User: The target is a YCII-related domain-containing protein, possibly a single domain of it, and the binder is a nanobody.

Target sequence: MARYMLSVHSREGEVREPPTEEEMQRSHAQLGVIEREMAAEGAWVFSARLHEAGTATVVRMSGDEVLTTDGPFAESKDHLGGFYLIEAADLDAALGWAAKVTAAIGVPIEVRPLAGFADEPRA

Starting nanobody: QVQLQESGGGLVQAGGSLRLSCTYSGQISEYPHFGWFRQAPGKERETVATIVLYLGRTQYADAVKGRFTISRDNAKDTVYLEMNSLKPEDTAVYYCASEREFFGIYYYANWGQGTQVTVSS

Folding the sequences together gives this model.
Amino acid sequence: MARYMLSVHSREGEVREPPTEEEMQRSHAQLGVIEREMAAEGAWVFSARLHEAGTATVVRMSGDEVLTTDGPFAESKDHLGGFYLIEAADLDAALGWAAKVTAAIGVPIEVRPLAGFADEPRA
Amino acid sequence: QVQLQESGGGLVQAGGSLRLSCTYSGQISEYPHFGWFRQAPGKERETVATIVLYLGRTQYADAVKGRFTISRDNAKDTVYLEMNSLKPEDTAVYYCASEREFFGIYYYANWGQGTQVTVSS
Repeated sequence: MARYMLSVHSREGEVREPPTEEEMQRSHAQLGVIEREMAAEGAWVFSARLHEAGTATVVRMSGDEVLTTDGPFAESKDHLGGFYLIEAADLDAALGWAAKVTAAIGVPIEVRPLAGFADEPRA
Repeated sequence: QVQLQESGGGLVQAGGSLRLSCTYSGQISEYPHFGWFRQAPGKERETVATIVLYLGRTQYADAVKGRFTISRDNAKDTVYLEMNSLKPEDTAVYYCASEREFFGIYYYANWGQGTQVTVSS
């Protein structure tokens, strides 16, 4: 068993038509089914959704000073919007979940294996 | 649901000023951005200015930088667009809009009816 992040991203400058209220309700219901299936199969770990990328702040060191810059990383065109963290037997199983999610919400899902996972702070 | 109503449009001579108001009702904590948009006849709707609801951060289209100011009055549930040094090219219907979140993706999904701004030479 390995862990995978299934994530949505927004691209800077991309114009998207808003979903209708009916489309949003249908997608919400479909995701509810998928999430319950994940939990029943022991695949669910957790999920989160982020505020829009313009709310981000980058914090970095410049010498001994801490510098902050409004906005997300300027070098990226794609910004994380939300994710599921799942446990699956292999990549093919994780891609099976991603296929269900992308079908439900109509946007691409990035699947990336976790290199590590910790549920407690370091000693 | 958020409902939006624009006001403050009208006819003004080039070089003049107007202040547009967008009054909203409903819960706004779900919509981190408000924006002003405009659409001239036969053209696509374009972004004019946006404001991040909780941070006060603003962004402006290049064509309006230094001339327009977006702001919010939380006590009056109103977002403003202060337009100075108006040009005939600014003639359009102006819309306010707010974002809605859908599974980590944001859309300007709530729109007002629009207010006409006409700048004569």

Where is the site?

Advisor: It spans target loops around R16–P19 and H51–E52, helical stretches at E21–L31 and G54–T55, and strand residues including V8, R49 and D70. Numbering is sequential along each chain, not an antibody scheme. All structures and binding effects here are computed, and only experiments could confirm them.

User: How does Y106R in the nanobody's CDR3 fare?

Advisor: It ranks far worse than the starting design. The tyrosine rests against target H51 and E52 and hydrogen-bonds to target R16 and L50. Arginine yields no reliable pose, suggesting that a flexible, charged chain cannot stand in for the ring.

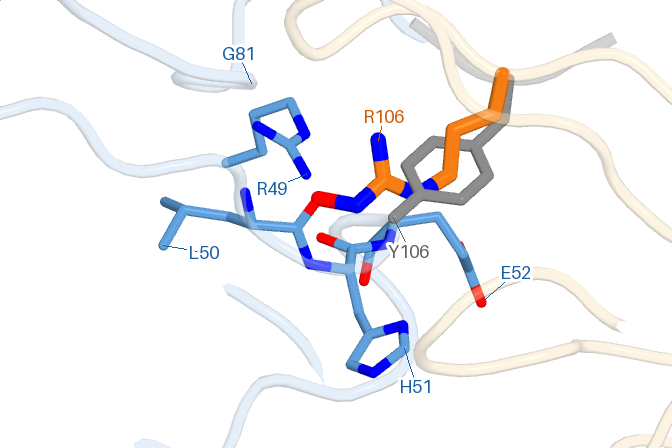
Y106R near target L50, H51 and E52, with the old side chain gray, the new one orange and target residues blue. These views use one predicted model apiece and draw its polar contacts as dashes; the text goes by what most predictions agree on, which may be fewer bonds.

User: What about G104L, in the same loop?

Advisor: Predicted binding is far weaker. The glycine only grazes target V8, R49, G81 and G82, and with leucine the complex cannot be placed confidently. There may be too little room.

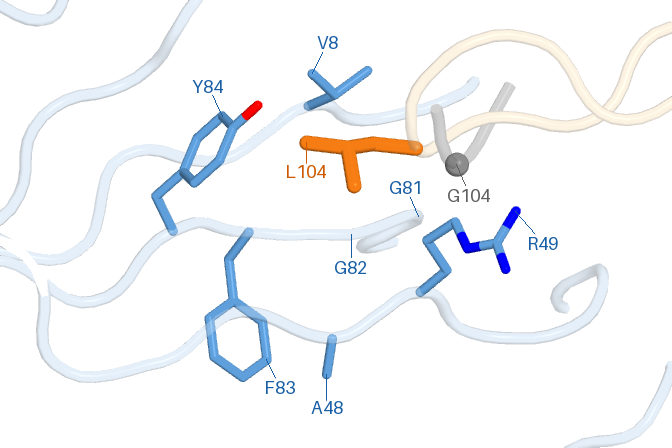
G104L beside target V8, R49, G81 and G82.

User: And H33R, in CDR1?

Advisor: That ranks better and becomes the current lead. Histidine touches and hydrogen-bonds to target E52. Arginine keeps the contact and forms a salt bridge, so pairing opposite charges probably explains the gain.

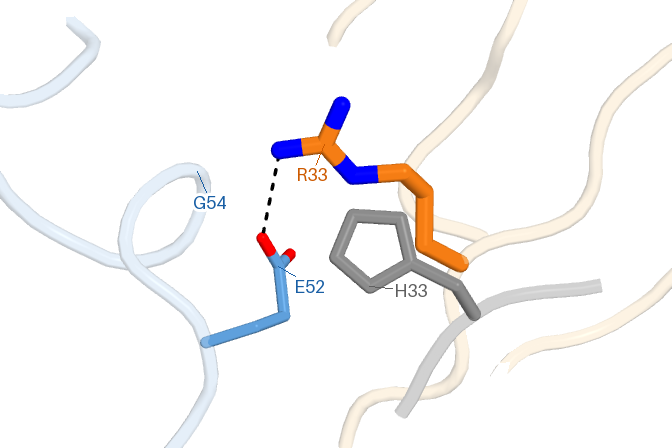
H33R with target E52 and G54.

User: What does E101L in CDR3 do to that design?

Advisor: It is predicted to be deleterious. The glutamate lies against target R49 in a salt bridge, whereas leucine has no charge to offer and merely brushes target L50.

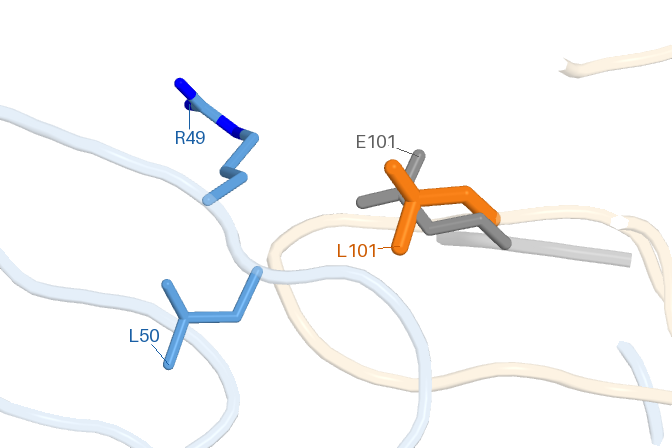
E101L next to target R49 and L50.

User: What if G104L is made with R33 in place?

Advisor: It ranks far worse than the current lead. Leucine now presses against target V8, R49, G81 and G82, but the binder's E101 loses its packing on R49. The added bulk seems to disturb a useful neighbor.

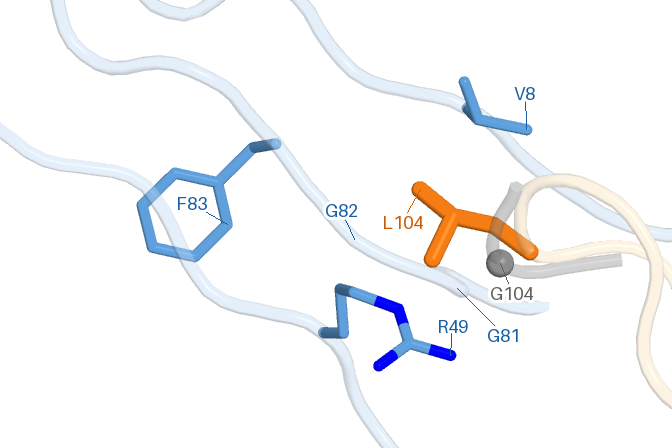
G104L among target V8, R49, G81 and G82.

User: How does R57L in CDR2 do?

Advisor: Predicted binding is weaker. Arginine hydrogen-bonds to target T57 and the backbone of target G54 and A56, and forms a salt bridge with target D70. Leucine can do none of this and only skims target T55. The nanobody shifts, making new contacts through Q59 and F103 while its L55 loses target T55.

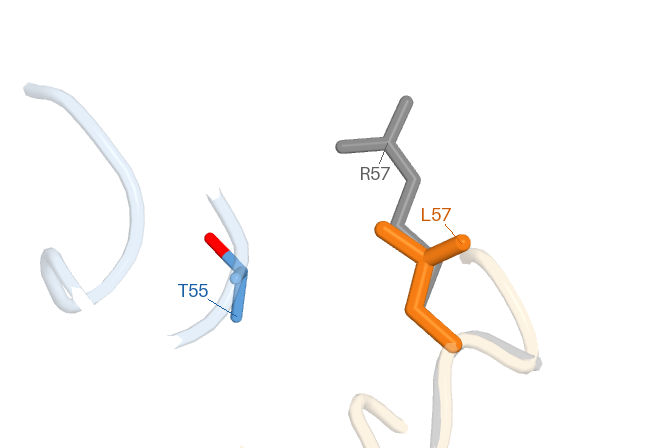
R57L near target T55, with the old binder laid onto the new pose.

User: And R57K?

Advisor: This mutation also ranks worse. Lysine keeps the positive charge but makes only glancing contact with target G54, D70 and G71, without the hydrogen bonds or salt bridge. The site apparently needs arginine's reach and its broad, hydrogen-bonding guanidinium group.

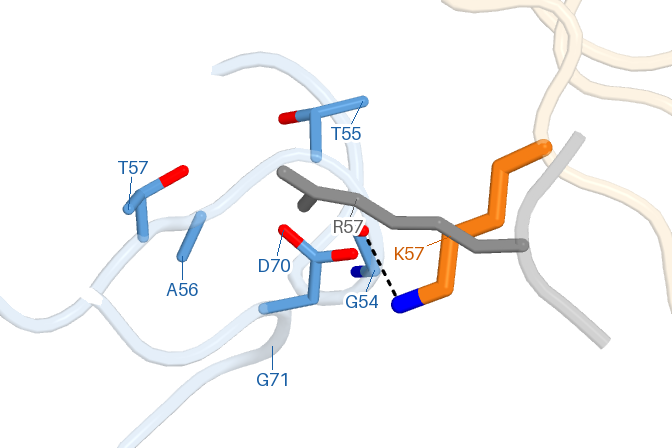
R57K with target G54, A56, T57 and D70.

User: What happens with G104A?

Advisor: It is predicted to be neutral, so glycine stays. Alanine settles against target V8 and G81, where glycine hardly makes contact. A methyl group seems to fit without adding any benefit.

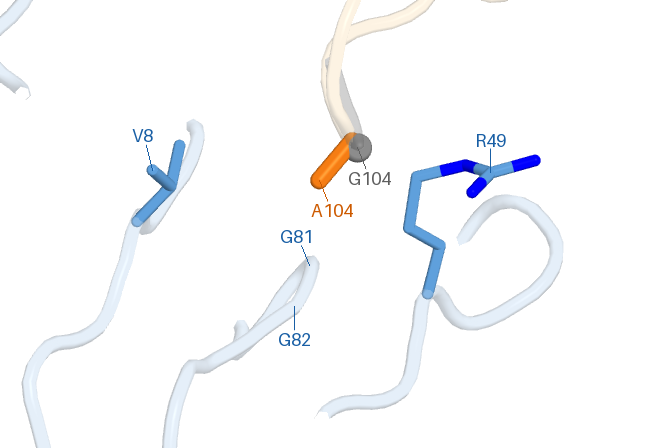
G104A beside target V8 and G81.

User: What about Y106F?

Advisor: It ranks about the same, and the current lead keeps tyrosine. Phenylalanine gives up the hydrogen bonds to the backbone of target L50 and E52, but still lies against target H51 and E52 and retains its own backbone bond to target R16. The ring appears to matter more than the hydroxyl.

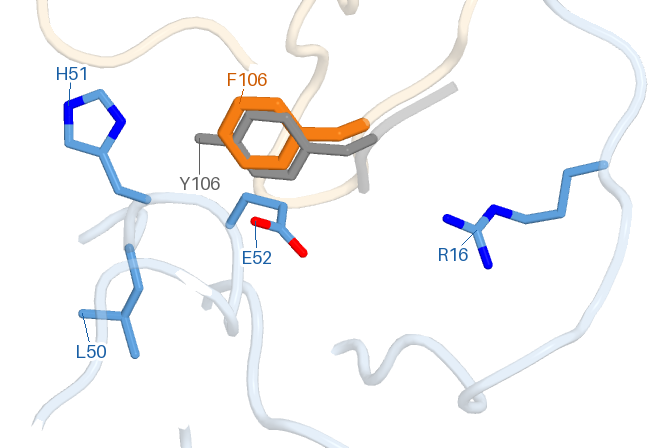
Y106F with target R16, L50, H51 and E52.

User: How does R33Y compare?

Advisor: Predicted binding is weaker. Tyrosine touches target E52, G54 and T55 and hydrogen-bonds to the G54 backbone, but the salt bridge to E52 is gone. As with histidine, the charge pair seems worth more than what a ring provides.

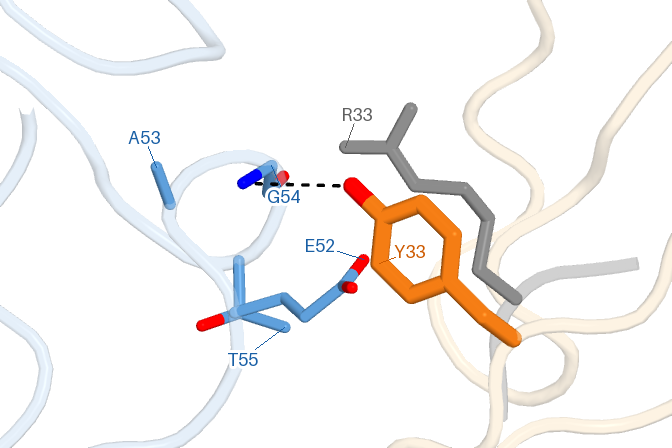
R33Y near target E52, G54 and T55.

User: What does the G104D trial show?

Advisor: The mutation is predicted to be deleterious. Aspartate fills the space by target V8, G81 and G82, gains a backbone hydrogen bond to target S10 and forms a salt bridge with target R49. Yet, as with leucine, the binder's E101 stops packing against R49. Crowding may outweigh the new bonds.

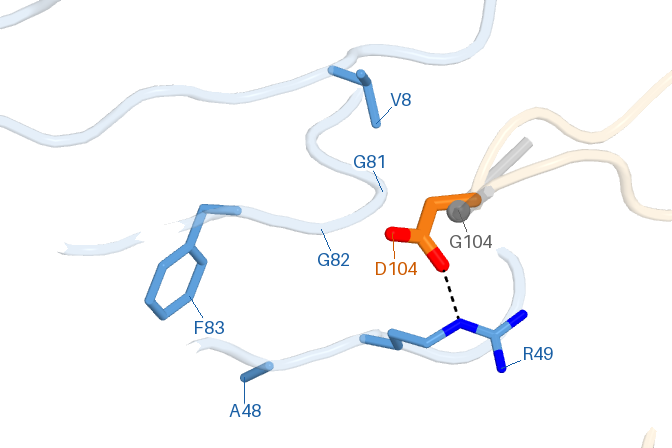
G104D among target V8, R49, G81 and G82.

User: And Y108N, further along CDR3?

Advisor: It ranks worse. Tyrosine has only a light touch on target P18, while asparagine meets target V15 and hydrogen-bonds to the backbone of target R16. Elsewhere, the binder's F37 and W111 pick up V15, and its F103 loses target I105. That loss might contribute, but the contacts give no clear explanation.

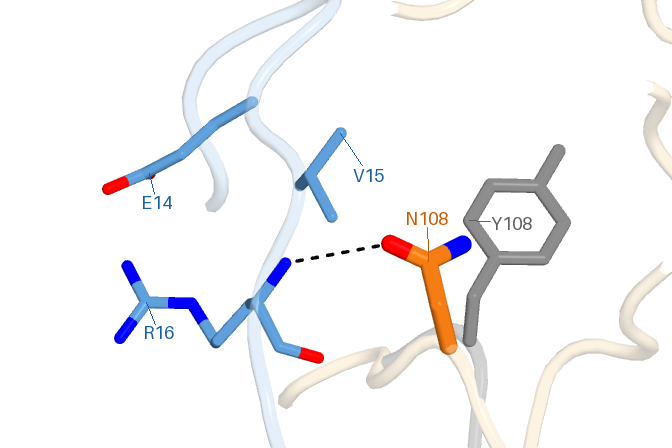
Y108N near target E14, V15 and R16.

User: What about its neighbor, with Y107R?

Advisor: Predicted binding is weaker. The tyrosine lies along the target loop from R16 to P19, where prolines offer a good surface for an aromatic ring. Arginine keeps only R16, and brings two positive charges close together.

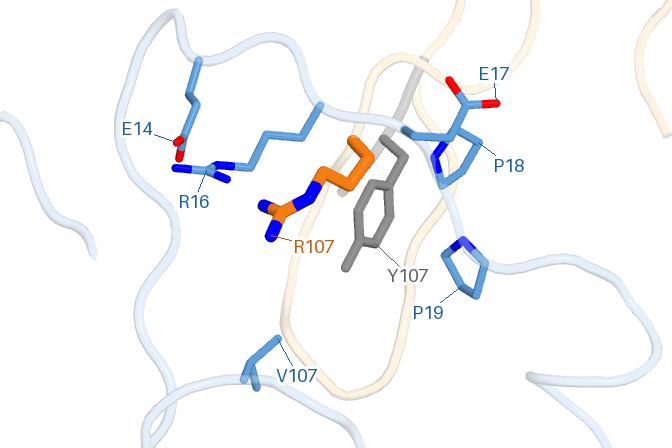
Y107R alongside target R16, E17, P18 and P19.

User: How does V52K in CDR2 fare?

Advisor: It ranks far worse. Valine sits at the edge of contact with target E52, G54 and T55, and lysine gives no dependable pose. Despite the nearby glutamate, a long, charged side chain may be hard to accommodate here.

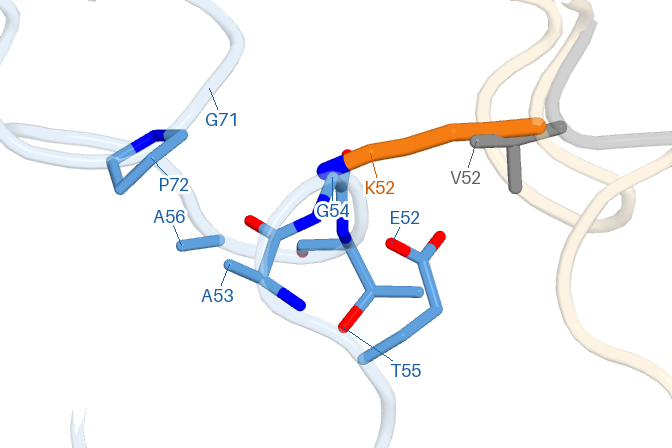
V52K near target E52, G54 and T55, with the variant laid onto the earlier design's pose.

User: And E101F?

Advisor: That is predicted to be strongly deleterious, with no trustworthy pose to inspect. Like leucine, phenylalanine cannot form the salt bridge to target R49, and its greater bulk could account for the larger penalty.

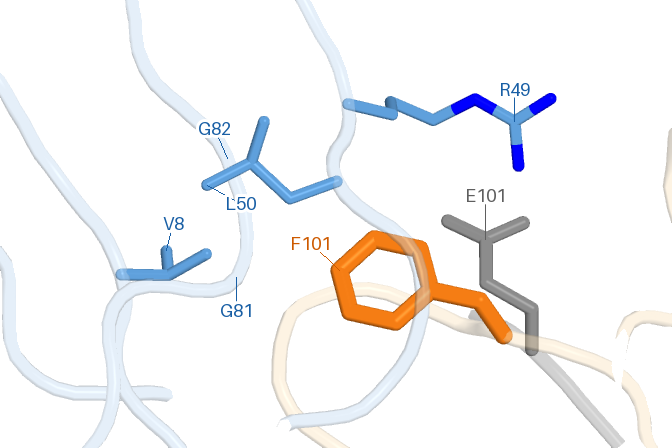
E101F near target V8, R49 and L50.

User: What does Y106I do?

Advisor: It ranks far worse. Isoleucine still touches target E52 but loses target H51, L50 and R16, while the backbone at binder positions 104 and 106 hydrogen-bonds to target S10 instead. Since phenylalanine is tolerated and arginine is not, the likely requirement is a flat aromatic ring, beyond simple hydrophobicity.

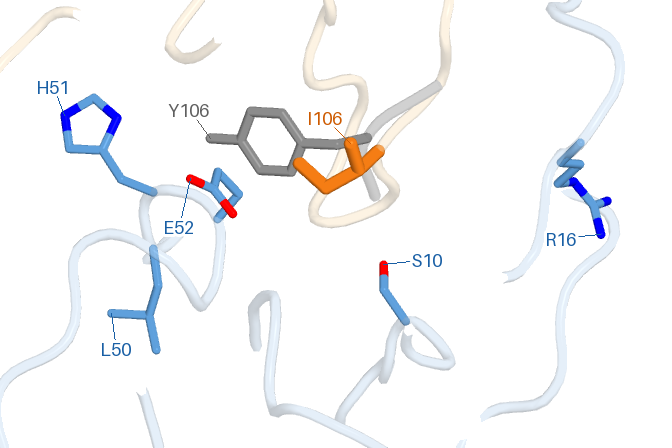
Y106I with target S10, R16, H51 and E52.

User: What about V52I?

Advisor: Predicted binding is stronger, and this becomes the current lead, carrying R33 along. Isoleucine packs against target G54 and T55, which valine scarcely reaches. One extra carbon probably closes a small gap while keeping the branched, nonpolar character that lysine lacks.

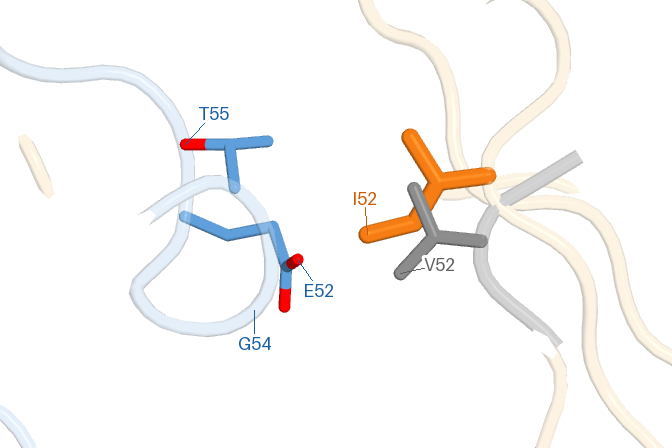
V52I beside target E52, G54 and T55.

User: And P32A, in CDR1?

Advisor: It is predicted to be neutral, so proline stays. Neither residue makes a lasting contact with the target, and the loop apparently tolerates losing proline's rigidity.

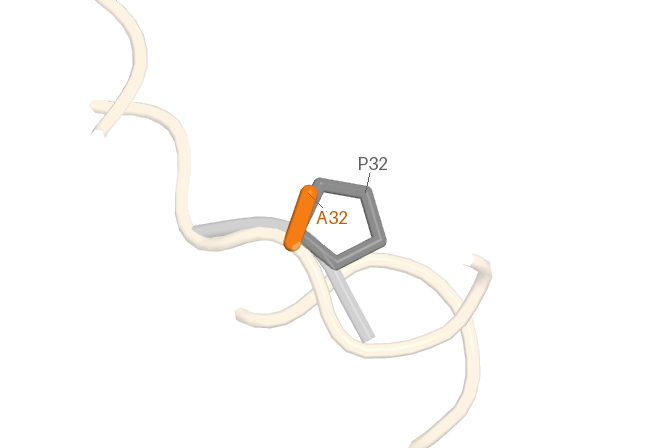
P32A, with no target residue close enough to be drawn.

User: Which design is best overall?

Advisor: The one carrying H33R and V52I. It ranks far better than the start, and its predicted interface is moderately confident.

Final nanobody: QVQLQESGGGLVQAGGSLRLSCTYSGQISEYPRFGWFRQAPGKERETVATIILYLGRTQYADAVKGRFTISRDNAKDTVYLEMNSLKPEDTAVYYCASEREFFGIYYYANWGQGTQVTVSS

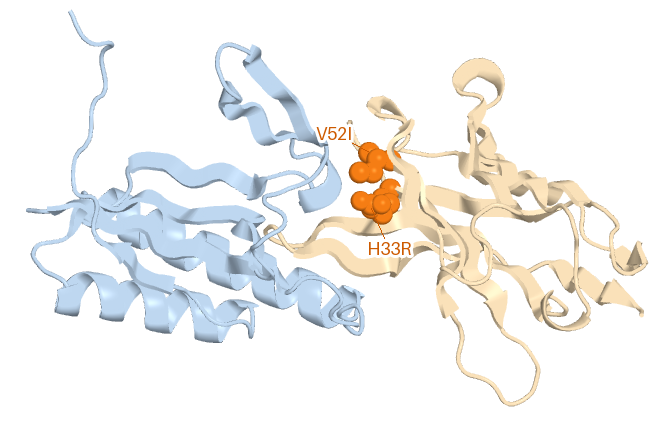
The whole final complex, with the target pale blue, the binder pale orange and the side chains that differ from the start as orange spheres.

User: So what does this target want from a binder?

Advisor: The predictions favor charged partners at specific places: binder R33 for target E52, binder E101 for target R49, and binder R57 for target D70 and the backbone around G54. They favor aromatic rings in CDR3, with tyrosine or phenylalanine at 106 against target H51 and E52, and tyrosine at 107 along target R16–P19. Isoleucine suits position 52, against target G54 and T55, and tyrosine is preferred to asparagine at 108. The binder's R100, F102 and F103 also contact the target's E21–L31 stretch, though no trial tests them.

The predictions argue against side chains larger than alanine at 104, lysine at 52 or 57, replacing the rings at 106 or 107 with nonaromatic side chains, and trading the salt bridges for uncharged residues, even when new contacts appear in return.